# Shaping a minibinder against a histidine phosphatase family protein

The target is a histidine phosphatase family protein, or possibly one domain of it. Its binding site combines helices bearing charged side chains with loops containing tryptophan, leucine and several glycines.

Target sequence: MQHLYLMRHGQTRLNAAGLNQGAWDAPLTPLGISQARLAGQWFNEQGISFDAAVSSTKERASDTLEIVAGLKDGDYARDRRLSEWDFGLFEGQNATLNPPPLQPDEGTISFGKAYVGYGGESDTAVSDRMDKAMTDIVSSSAQTSLVVSHGGSIYLWLQRHFEQEAVRRLLPFGNCAIFELTYEDGSFELVQMIDPTTMRS

The starting design is a helical minibinder of 76 residues: MFEYLDRLTDRQQRRLERQIDDVLEDEAERDLDAGLREAALQRVLRDIAEATLEELGEDASFEDVQREVLALVRSR

Computed backbone of the complex, before any changes:
Amino acid sequence: MQHLYLMRHGQTRLNAAGLNQGAWDAPLTPLGISQARLAGQWFNEQGISFDAAVSSTKERASDTLEIVAGLKDGDYARDRRLSEWDFGLFEGQNATLNPPPLQPDEGTISFGKAYVGYGGESDTAVSDRMDKAMTDIVSSSAQTSLVVSHGGSIYLWLQRHFEQEAVRRLLPFGNCAIFELTYEDGSFELVQMIDPTTMRS
Amino acid sequence: MFEYLDRLTDRQQRRLERQIDDVLEDEAERDLDAGLREAALQRVLRDIAEATLEELGEDASFEDVQREVLALVRSR
């Protein structure tokens, strides 16, 4: 049985402004750095260490991983398949201008193919590449992995693996939210969501 | 030989180069028509220039940083 900690990167300026940030890659804010430090502190207090660490190829994710795990550039893997949903021409736009999501009665809140006509990705393209990346991680010999990804990509991946209403109840989750997972005999289990910025004992 | 980009630390320089490479690799893998490809690329390069300007501080202009970022992109 392997343990994985799948987490969203720390706050950036675009997050703070409510702007779409998929392919765009703003630096972490001072708050985003503090969020990552709190996450690292939480892992240390729990006695959790990682034999593998992977971020997306977005700098905001790599910067978060480096702070959380105390690692330097070159000491962890980067995987483009873990990157955020590419919103195409909606990048940098106010999120209130996004297309309406798909009907909730399908059990999923998603933009579907809405961004494809504007140079972005479909939901299935995102979840498929996320699933390939996560599968490669658990195919390794690592026992405990840190995986730093993004809000939309994490949500779509969770929707593919877990009970849809349970996943919908996790929304909205904040920057540096941590999803504790186990993997055994070909399936993932979601143990809990941790928000280190609000989980003071 | 950049007036502004040469002021970045080694870590910031590697970040900038990795951001450019990530964008160019993603653009090469996407099946977009030429107009959408160009528009999407220009918007992402604008974001990279803004992020770089933020790291450089108030002594640089967006136009100067954008010019140098575009030159770096073309050199790759």
């Amino acid at each position: 049985m392997q343990h994985l900690y799948l987490m969203r990167h720390g706050q950036t300026r675009l997050n703070a402004a409510g702007l779409n940030q998929g392919a765009w890659d703003a630096p972490l804010t001072p708050l985003g750095i503090s969020q990552a430090r709190l996450a690292g502190q939480w892992f240390n207090e729990q006695g959790i260490s990682f034999d593998a660490a992977v971020s997306s190829t977005k700098e905001r994710a790599s910067d978060t991983l480096e702070i959380v795990a105390g690692l330097k550039d070159g000491d962890y893997a980067r995987d483009r398949r873990l990157s955020e949903w590419d919103f195409g021409l909606f990048e940098g736009q106010n999120a209130t201008l996004n297309p309406p999501p798909l009907q909730p009665d399908e059990g999923t809140i998603s933009f579907g193919k809405a961004y494809v006509g504007y140079g972005g990705e479909s939901d299935t393209a995102v979840s498929d590449r996320m699933d390939k990346a996560m599968t490669d991680i658990v195919s390794s010999s690592a026992q405990t992995s840190l995986v730093v990804s993004h809000g939309g990509s994490i949500y779509l991946w969770l929707q593919r693996h877990f009970e849809q209403e349970a996943v919908r109840r996790l929304l909205p989750f904040g920057n540096c939210a941590i999803f504790e997972l186990t993997y055994e005999d070909g399936s993932f289990e979601l143990v809990q969501m941790i928000d280190p910025t609000t989980m003071r004992s | 030989m950049f007036e502004y980009l040469d002021r970045l630390t080694d870590r910031q320089q590697r970040r900038l180069e990795r951001q450019i490479d990530d964008v160019l690799e993603d653009e090469a893998e996407r099946d977009l028509d030429a107009g959408l490809r160009e528009a999407a690329l220009q918007r992402v390069l604008r974001d990279i220039a803004e992020a770089t300007l933020e790291e450089l501080g108030e002594d640089a202009s967006f136009e100067d940083v954008q010019r140098e970022v575009l030159a770096l992109v073309r050199s790759r």

All structures and binding changes here are a computational model's predictions, not laboratory observations. Each mutant is compared with the baseline, the best design so far. Residues belong to the binder unless identified as the target's.

## Leu36 to Ser

Leu36, in helix 2, grazes target Leu89, Gly117, Tyr118 and Gly119. Would I regret ordering Leu36 to Ser?

Probably; predicted binding gets worse, and the model cannot place the mutant reliably. Even light nonpolar contact with these loops may be useful.

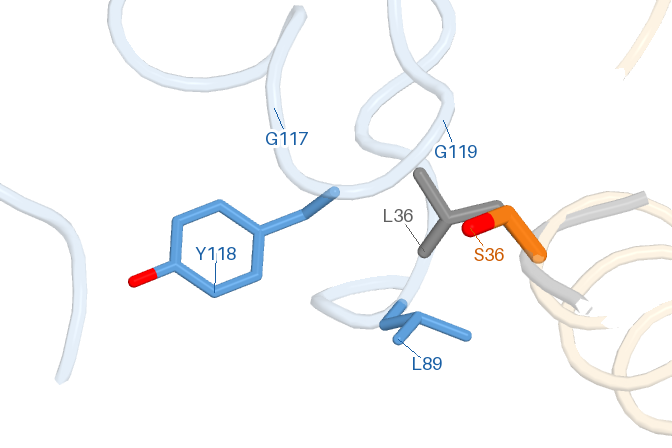
Leu36 to Ser, overlaid on the baseline pose, with the old side chain gray, the new one orange and target Leu89, Gly117, Tyr118 and Gly119 blue. Only one of the repeated predictions is pictured each time, with dashes for its possible hydrogen bonds; the text counts only contacts that most of the models share.

## Gln19 to Ser

Gln19, in helix 1, hydrogen-bonds to the side chain and backbone of target Asp25 and rests against target Glu59. After Gln19 to Ser, does the binder bind more or less avidly?

Far less avidly, the model predicts, and no dependable arrangement emerges. Serine is probably too short to make those bonds, which seem important in this version of the binder.

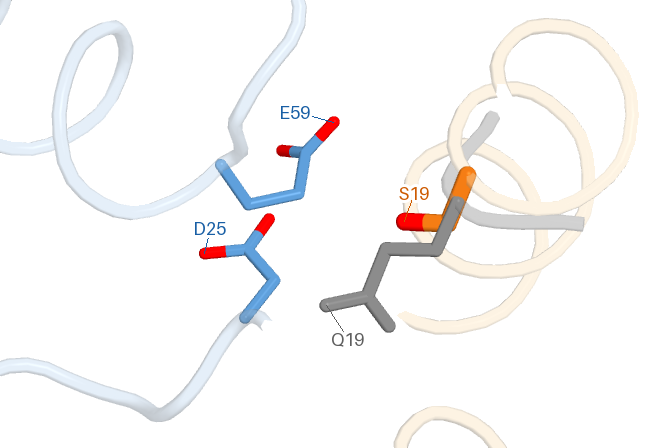
Gln19 to Ser beside target Asp25 and Glu59.

## Ala40 to Val, Arg43 to Met and Asp47 to Gly

In helix 2, Ala40 skims target Leu89. Arg43 lies against that leucine, hydrogen-bonds to the backbones of target Leu89 and Glu91, and bonds through its own backbone to target Trp24. Asp47 contacts that tryptophan and bonds to target Asp25's backbone. Do Ala40 to Val, Arg43 to Met and Asp47 to Gly together gain or lose affinity?

They gain a great deal of predicted affinity, and this mutant becomes the baseline. Val40 meets target Leu89. Gly47 only brushes target Trp24, while Met43, Arg46 and Glu50 settle against it, and Leu36 leans on target Gly119. Closer packing may explain the gain, though this mutant cannot apportion the credit.

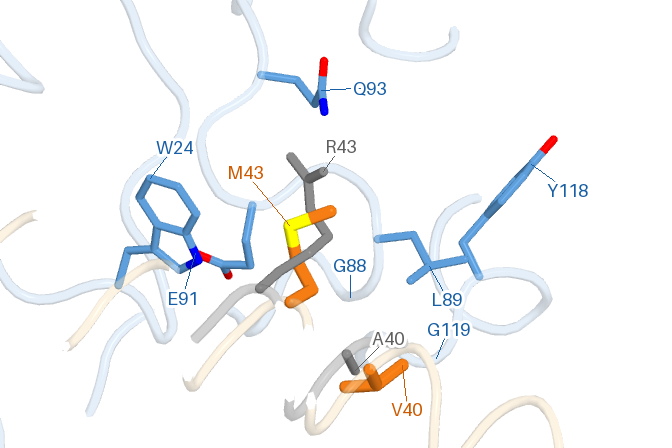
Arg43 to Met and Ala40 to Val, with target residues including Trp24, Leu89 and Glu91.

## Arg11 to Ala, Met43 to Val and Arg46 to Phe

Arg11, in helix 1, forms salt bridges with target Asp63 and Glu66, while Met43 and Arg46 touch target Trp24. How would you describe the combined impact of Arg11 to Ala, Met43 to Val and Arg46 to Phe?

Strongly negative, by prediction, with no trustworthy structure of the complex. Lost charge pairing and disturbed packing around the tryptophan could both contribute.

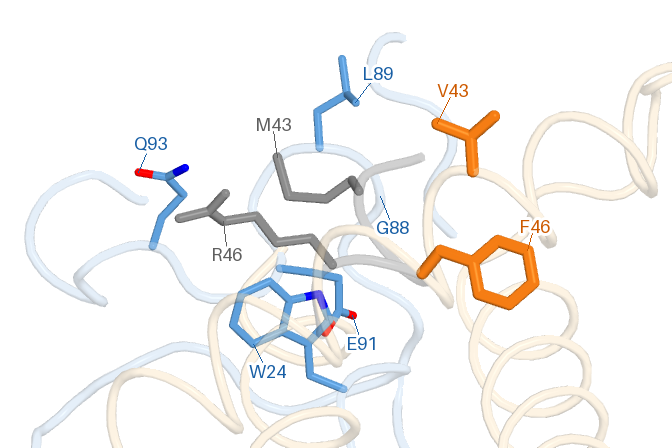
Met43 to Val and Arg46 to Phe, overlaid on the baseline pose near target Trp24, Leu89 and Glu91.

## Met43 to Arg

Met43 contacts target Trp24 through packing and a backbone hydrogen bond. What does Met43 to Arg do to binding strength?

Computed binding strength increases, making this the baseline. Arginine keeps the backbone bond, lies along target Leu89 and Glu91, and bonds to the latter's backbone, a polar contact that probably gives it the edge. The earlier gain therefore appears to come from Val40, Gly47 or both.

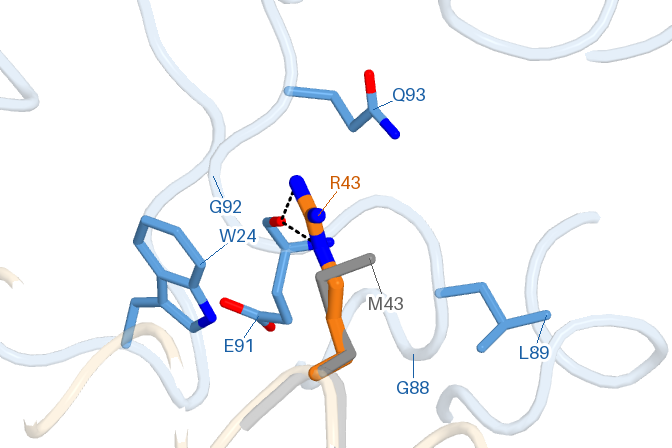
Met43 to Arg among target Trp24, Leu89, Glu91 and their neighbors.

## Arg15 to Asn

Arg15, in helix 1, rests on target Glu59 and forms a salt bridge with target Asp63. Is binding lost with Arg15 to Asn?

No, predicted binding is roughly preserved, and the baseline stands. Asn15 still touches target Glu59, and Arg14 gains a salt bridge to target Glu66, though Gln19 and Arg30 lose bonds to the target's backbone. A neutral polar residue seems acceptable here.

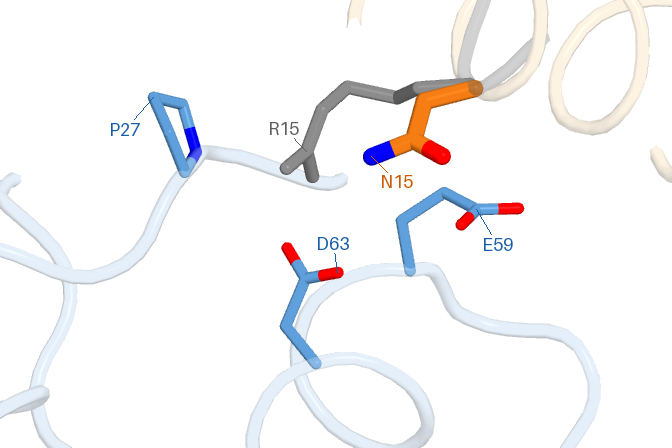
Arg15 to Asn near target Pro27, Glu59 and Asp63.

## Gln19 to Ser, Val44 to Asp and Arg46 to Glu

Gln19 bonds to target Asp25, while Val44 and Arg46, in helix 2, touch target Ala23 and Trp24 respectively. Would I regret combining Gln19 to Ser, Val44 to Asp and Arg46 to Glu?

Not really; modelled binding is about unchanged, so the baseline stays. Ser19 grazes target Glu59, Asp44 sits near the like-charged target Asp86, and Glu46 keeps the tryptophan contact. Asp26 gains a salt bridge to target Arg80. Ser19 is costly in the starting design, so the altered baseline or accompanying mutations may cushion it here.

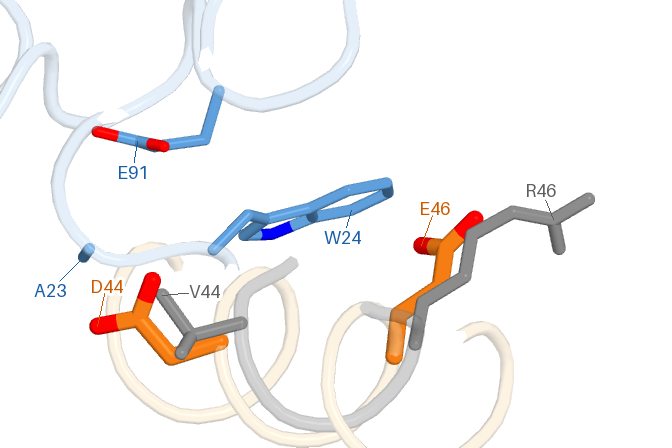
Val44 to Asp and Arg46 to Glu, with target Ala23, Trp24 and Glu91.

## Arg15 to Leu

Arg15 faces the acidic target residues Glu59 and Asp63. After Arg15 to Leu, does the binder hold on more or less avidly?

Much less avidly, according to the model. Leu15 hardly reaches target Glu59, Arg43 loses its bond to target Trp24, and Glu54 slips off target Pro27. Since asparagine is tolerated, lost charge alone is an unlikely cause; a branched, greasy side chain probably suits this patch poorly.

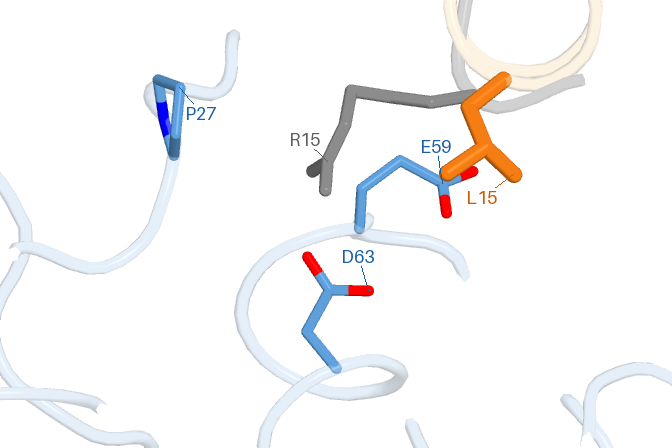
Arg15 to Leu near target Pro27, Glu59 and Asp63.

## Ala39 to Gly

Ala39, in helix 2, makes only glancing contact with target Leu89. Does the Ala39 to Gly mutant gain or lose affinity?

It loses predicted affinity. The glancing contact remains, but Gln19 loses its bond to target Asp25's backbone and Glu55 leaves target Pro27. Glycine's flexibility may loosen the helix.

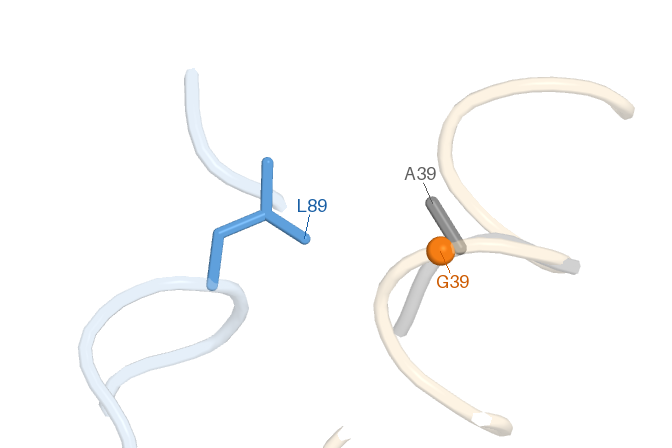
Ala39 to Gly beside target Leu89.

## Ala51 to Asn

Ala51, in helix 2, sits lightly against target Asp25, Ala26 and Pro27. How would you describe the impact of Ala51 to Asn?

Negative, by prediction. Asn51 hydrogen-bonds to target Arg13 and target Asp25's backbone, but Gln19 loses its own bond to that backbone. The links from Arg11 to target Asp63 and Arg43 to target Trp24 also break. The larger residue may shift the binder, costing more than its new bonds repay.

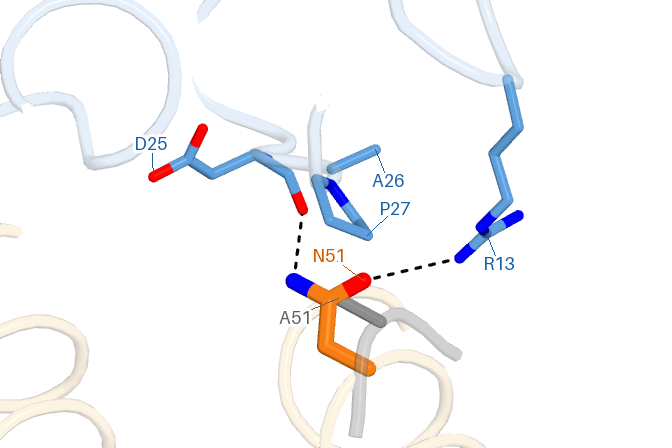
Ala51 to Asn with target Arg13, Asp25, Ala26 and Pro27.

## Gln19 to Arg, Glu54 to Asp and Glu55 to Val

Gln19 bonds to target Asp25. In helix 2, Glu54 pairs with target Arg13, and both Glu54 and Glu55 touch target Pro27. What do Gln19 to Arg, Glu54 to Asp and Glu55 to Val do to binding strength?

Computed strength is essentially unaffected, and the baseline holds. Arg19 forms a salt bridge with target Asp25, and Asp54 keeps the one with target Arg13, but neither Asp54 nor Val55 packs against the proline. Arg15 gains bridges to target Glu66 and Asp73. Gains and losses may cancel.

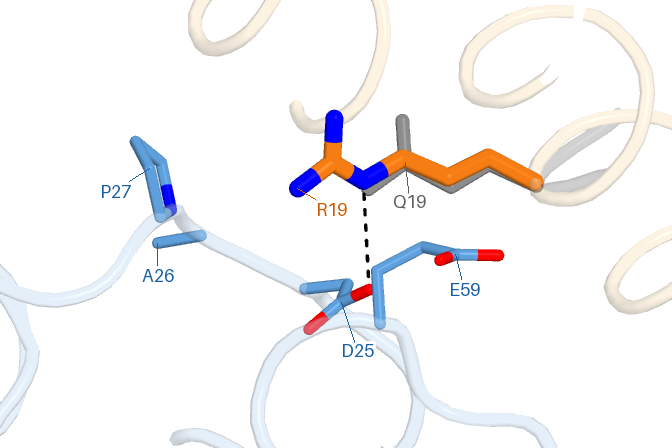
Gln19 to Arg with target Asp25, Ala26, Pro27 and Glu59.

## Arg15 to Glu

Arg15 brings a positive charge to target Glu59 and Asp63. Is binding lost with Arg15 to Glu?

Yes, predicted binding declines sharply, and the binder's placement becomes uncertain. Repulsion between the new glutamate and the target's acids is the likely reason.

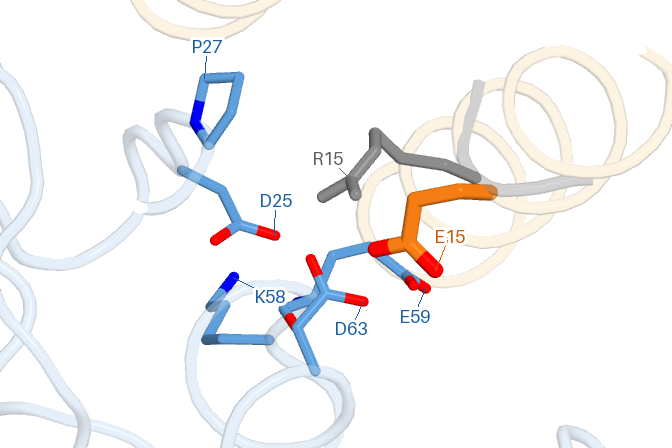
Arg15 to Glu, overlaid on the baseline pose near target Lys58, Glu59 and Asp63.

## Arg11 to Lys

Arg11 pairs with target Asp63 and Glu66. Is Arg11 to Lys something I'd regret ordering?

Not really; expected binding is about the same, and the baseline keeps arginine. Lys11 makes no lasting target contact, suggesting that these salt bridges are dispensable, at least while a positive charge remains nearby.

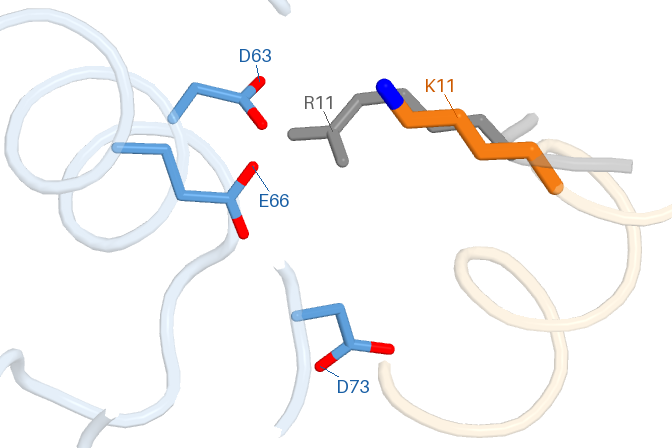
Arg11 to Lys with target Asp63, Glu66 and Asp73.

## Gln66 to Gly

Gln66 lies in helix 3, without any persistent target contact. After Gln66 to Gly, does the binder bind more or less avidly?

Far less avidly, the model predicts. Gly66 makes no steady contact either, and Glu55 leaving target Pro27 hardly explains so large a drop. Glycine may destabilize a helix that supports the binding face.

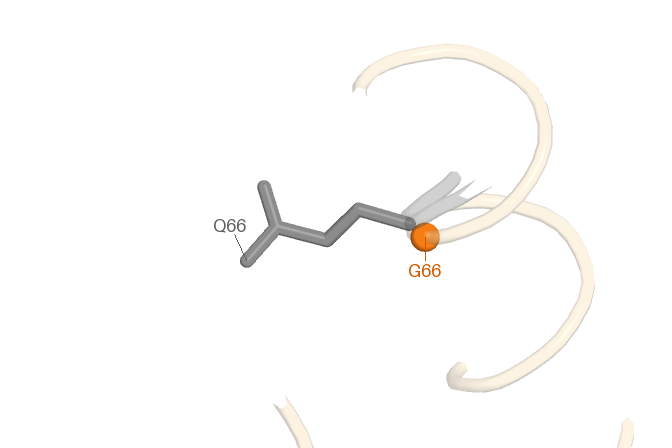
Gln66 to Gly, with no target residue near enough to draw.

## Ala39 to Phe

Ala39 just reaches target Leu89. Does the Ala39 to Phe mutant gain or lose affinity?

It loses modelled affinity. Despite its bulk, Phe39 still only brushes the leucine, so the contacts offer no explanation. With glycine also worse, a small, helix-favoring residue seems preferred.

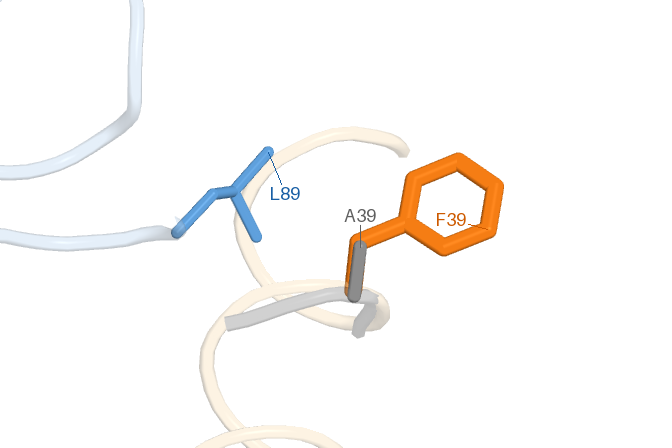
Ala39 to Phe beside target Leu89.

## Arg14 to Gly, Glu25 to Pro and Glu54 to Asp

Arg14 and Glu25, in helix 1, form salt bridges with target Asp73 and Arg80 respectively, and Glu54 pairs with target Arg13. How would you describe the joint impact of Arg14 to Gly, Glu25 to Pro and Glu54 to Asp?

Heavily negative, by prediction. Gly14 and Pro25 lose steady contact with the target, while Asp54 retains its bridge. Glycine and proline plausibly disrupt helix 1 as well as removing charges, but no mutation is isolated here.

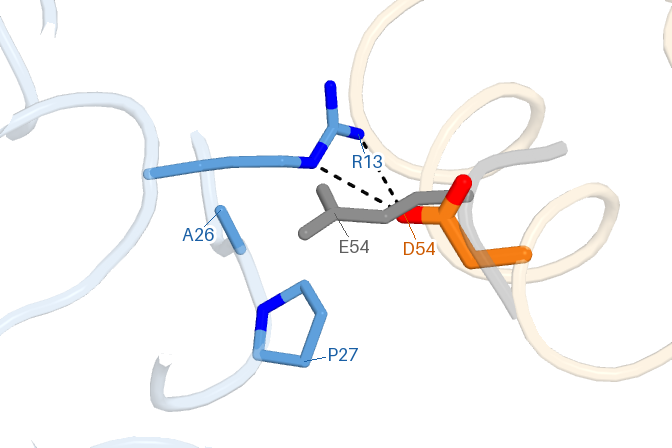
Glu54 to Asp with target Arg13, Ala26 and Pro27.

## Val44 to Asn

Val44 rests against target Ala23. What does Val44 to Asn do to binding strength?

Predicted strength increases, and this mutant becomes the baseline. Asn44 hydrogen-bonds to target Trp24, and Asp26 gains a salt bridge to target Arg80. That bridge also appears in poorer mutants, so the bond to the tryptophan is the likelier explanation.

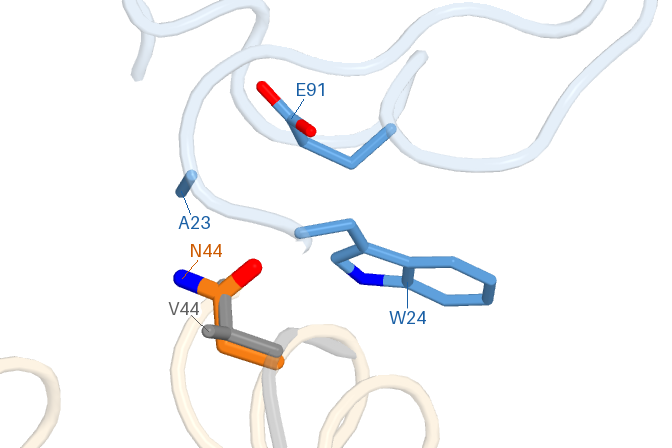
Val44 to Asn with target Ala23, Trp24 and Glu91.

## Gln19 to Trp, Asn44 to Lys and Arg46 to Glu

Gln19 bonds to target Asp25, Asn44 bonds to target Trp24, and Arg46 leans on that tryptophan. Is binding lost with Gln19 to Trp, Asn44 to Lys and Arg46 to Glu?

Yes, computed binding declines. Trp19 bonds to target Ala23's backbone and lies against target Trp24 and Asp25, while Lys44 pairs with target Asp86. However, position 44 no longer bonds to the target's tryptophan and Glu46 scarcely touches it, losses that may outweigh the additions.

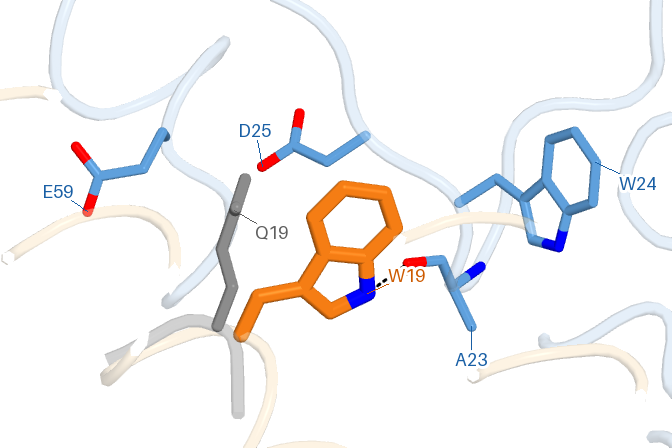
Gln19 to Trp with target Ala23, Trp24, Asp25 and Glu59.

## The resulting design

The best design overall carries Ala40 to Val, Val44 to Asn and Asp47 to Gly, and is predicted to bind far better than the start.

Final sequence: MFEYLDRLTDRQQRRLERQIDDVLEDEAERDLDAGLREAVLQRNLRGIAEATLEELGEDASFEDVQREVLALVRSR

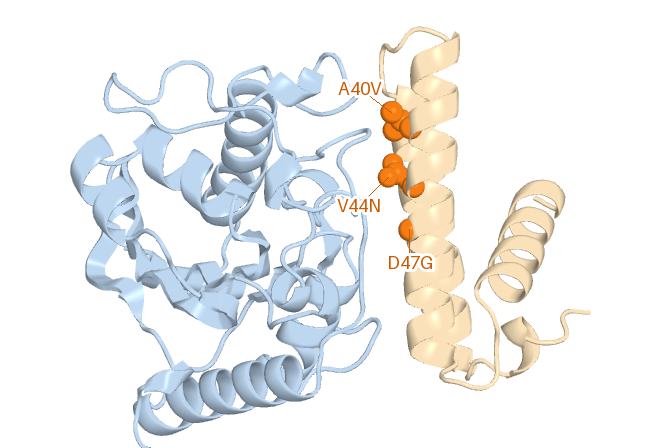
The whole final complex, with the target pale blue, the binder pale orange and side chains that differ from the start as orange spheres.

## What does this target want from a binder?

Along helix 1, the predictions favor complementary charges. Arg11, Arg15 and Arg18 face the acidic patch of target Glu59, Asp63, Glu66 and Asp73, while Asp22, Glu25, Asp26 and Glu29 pair with target Arg80. Position 11 accepts lysine, and position 15 accepts asparagine but fares badly with leucine or glutamate. Gln19 supplies hydrogen bonds to target Asp25, though some combinations tolerate replacing it. In the following loop, Arg30 pairs with target Asp86.

Along helix 2, they favor nonpolar Leu36 and Val40 against target Leu89, arginine at 43 to reach target Glu91's backbone, and an acid at 54 for target Arg13. Target Trp24 is central, with Arg43, Arg46 and Glu50 packed around it and Asn44 hydrogen-bonded to it. Gly47 may make room for this arrangement, although its effect is never separated from that of Val40.

The predictions also favor keeping alanine at 39 and 51, and avoiding helix-weakening residues elsewhere, even away from the interface, as at position 66. A new hydrogen bond or salt bridge appears worth little if established contacts must give way to it.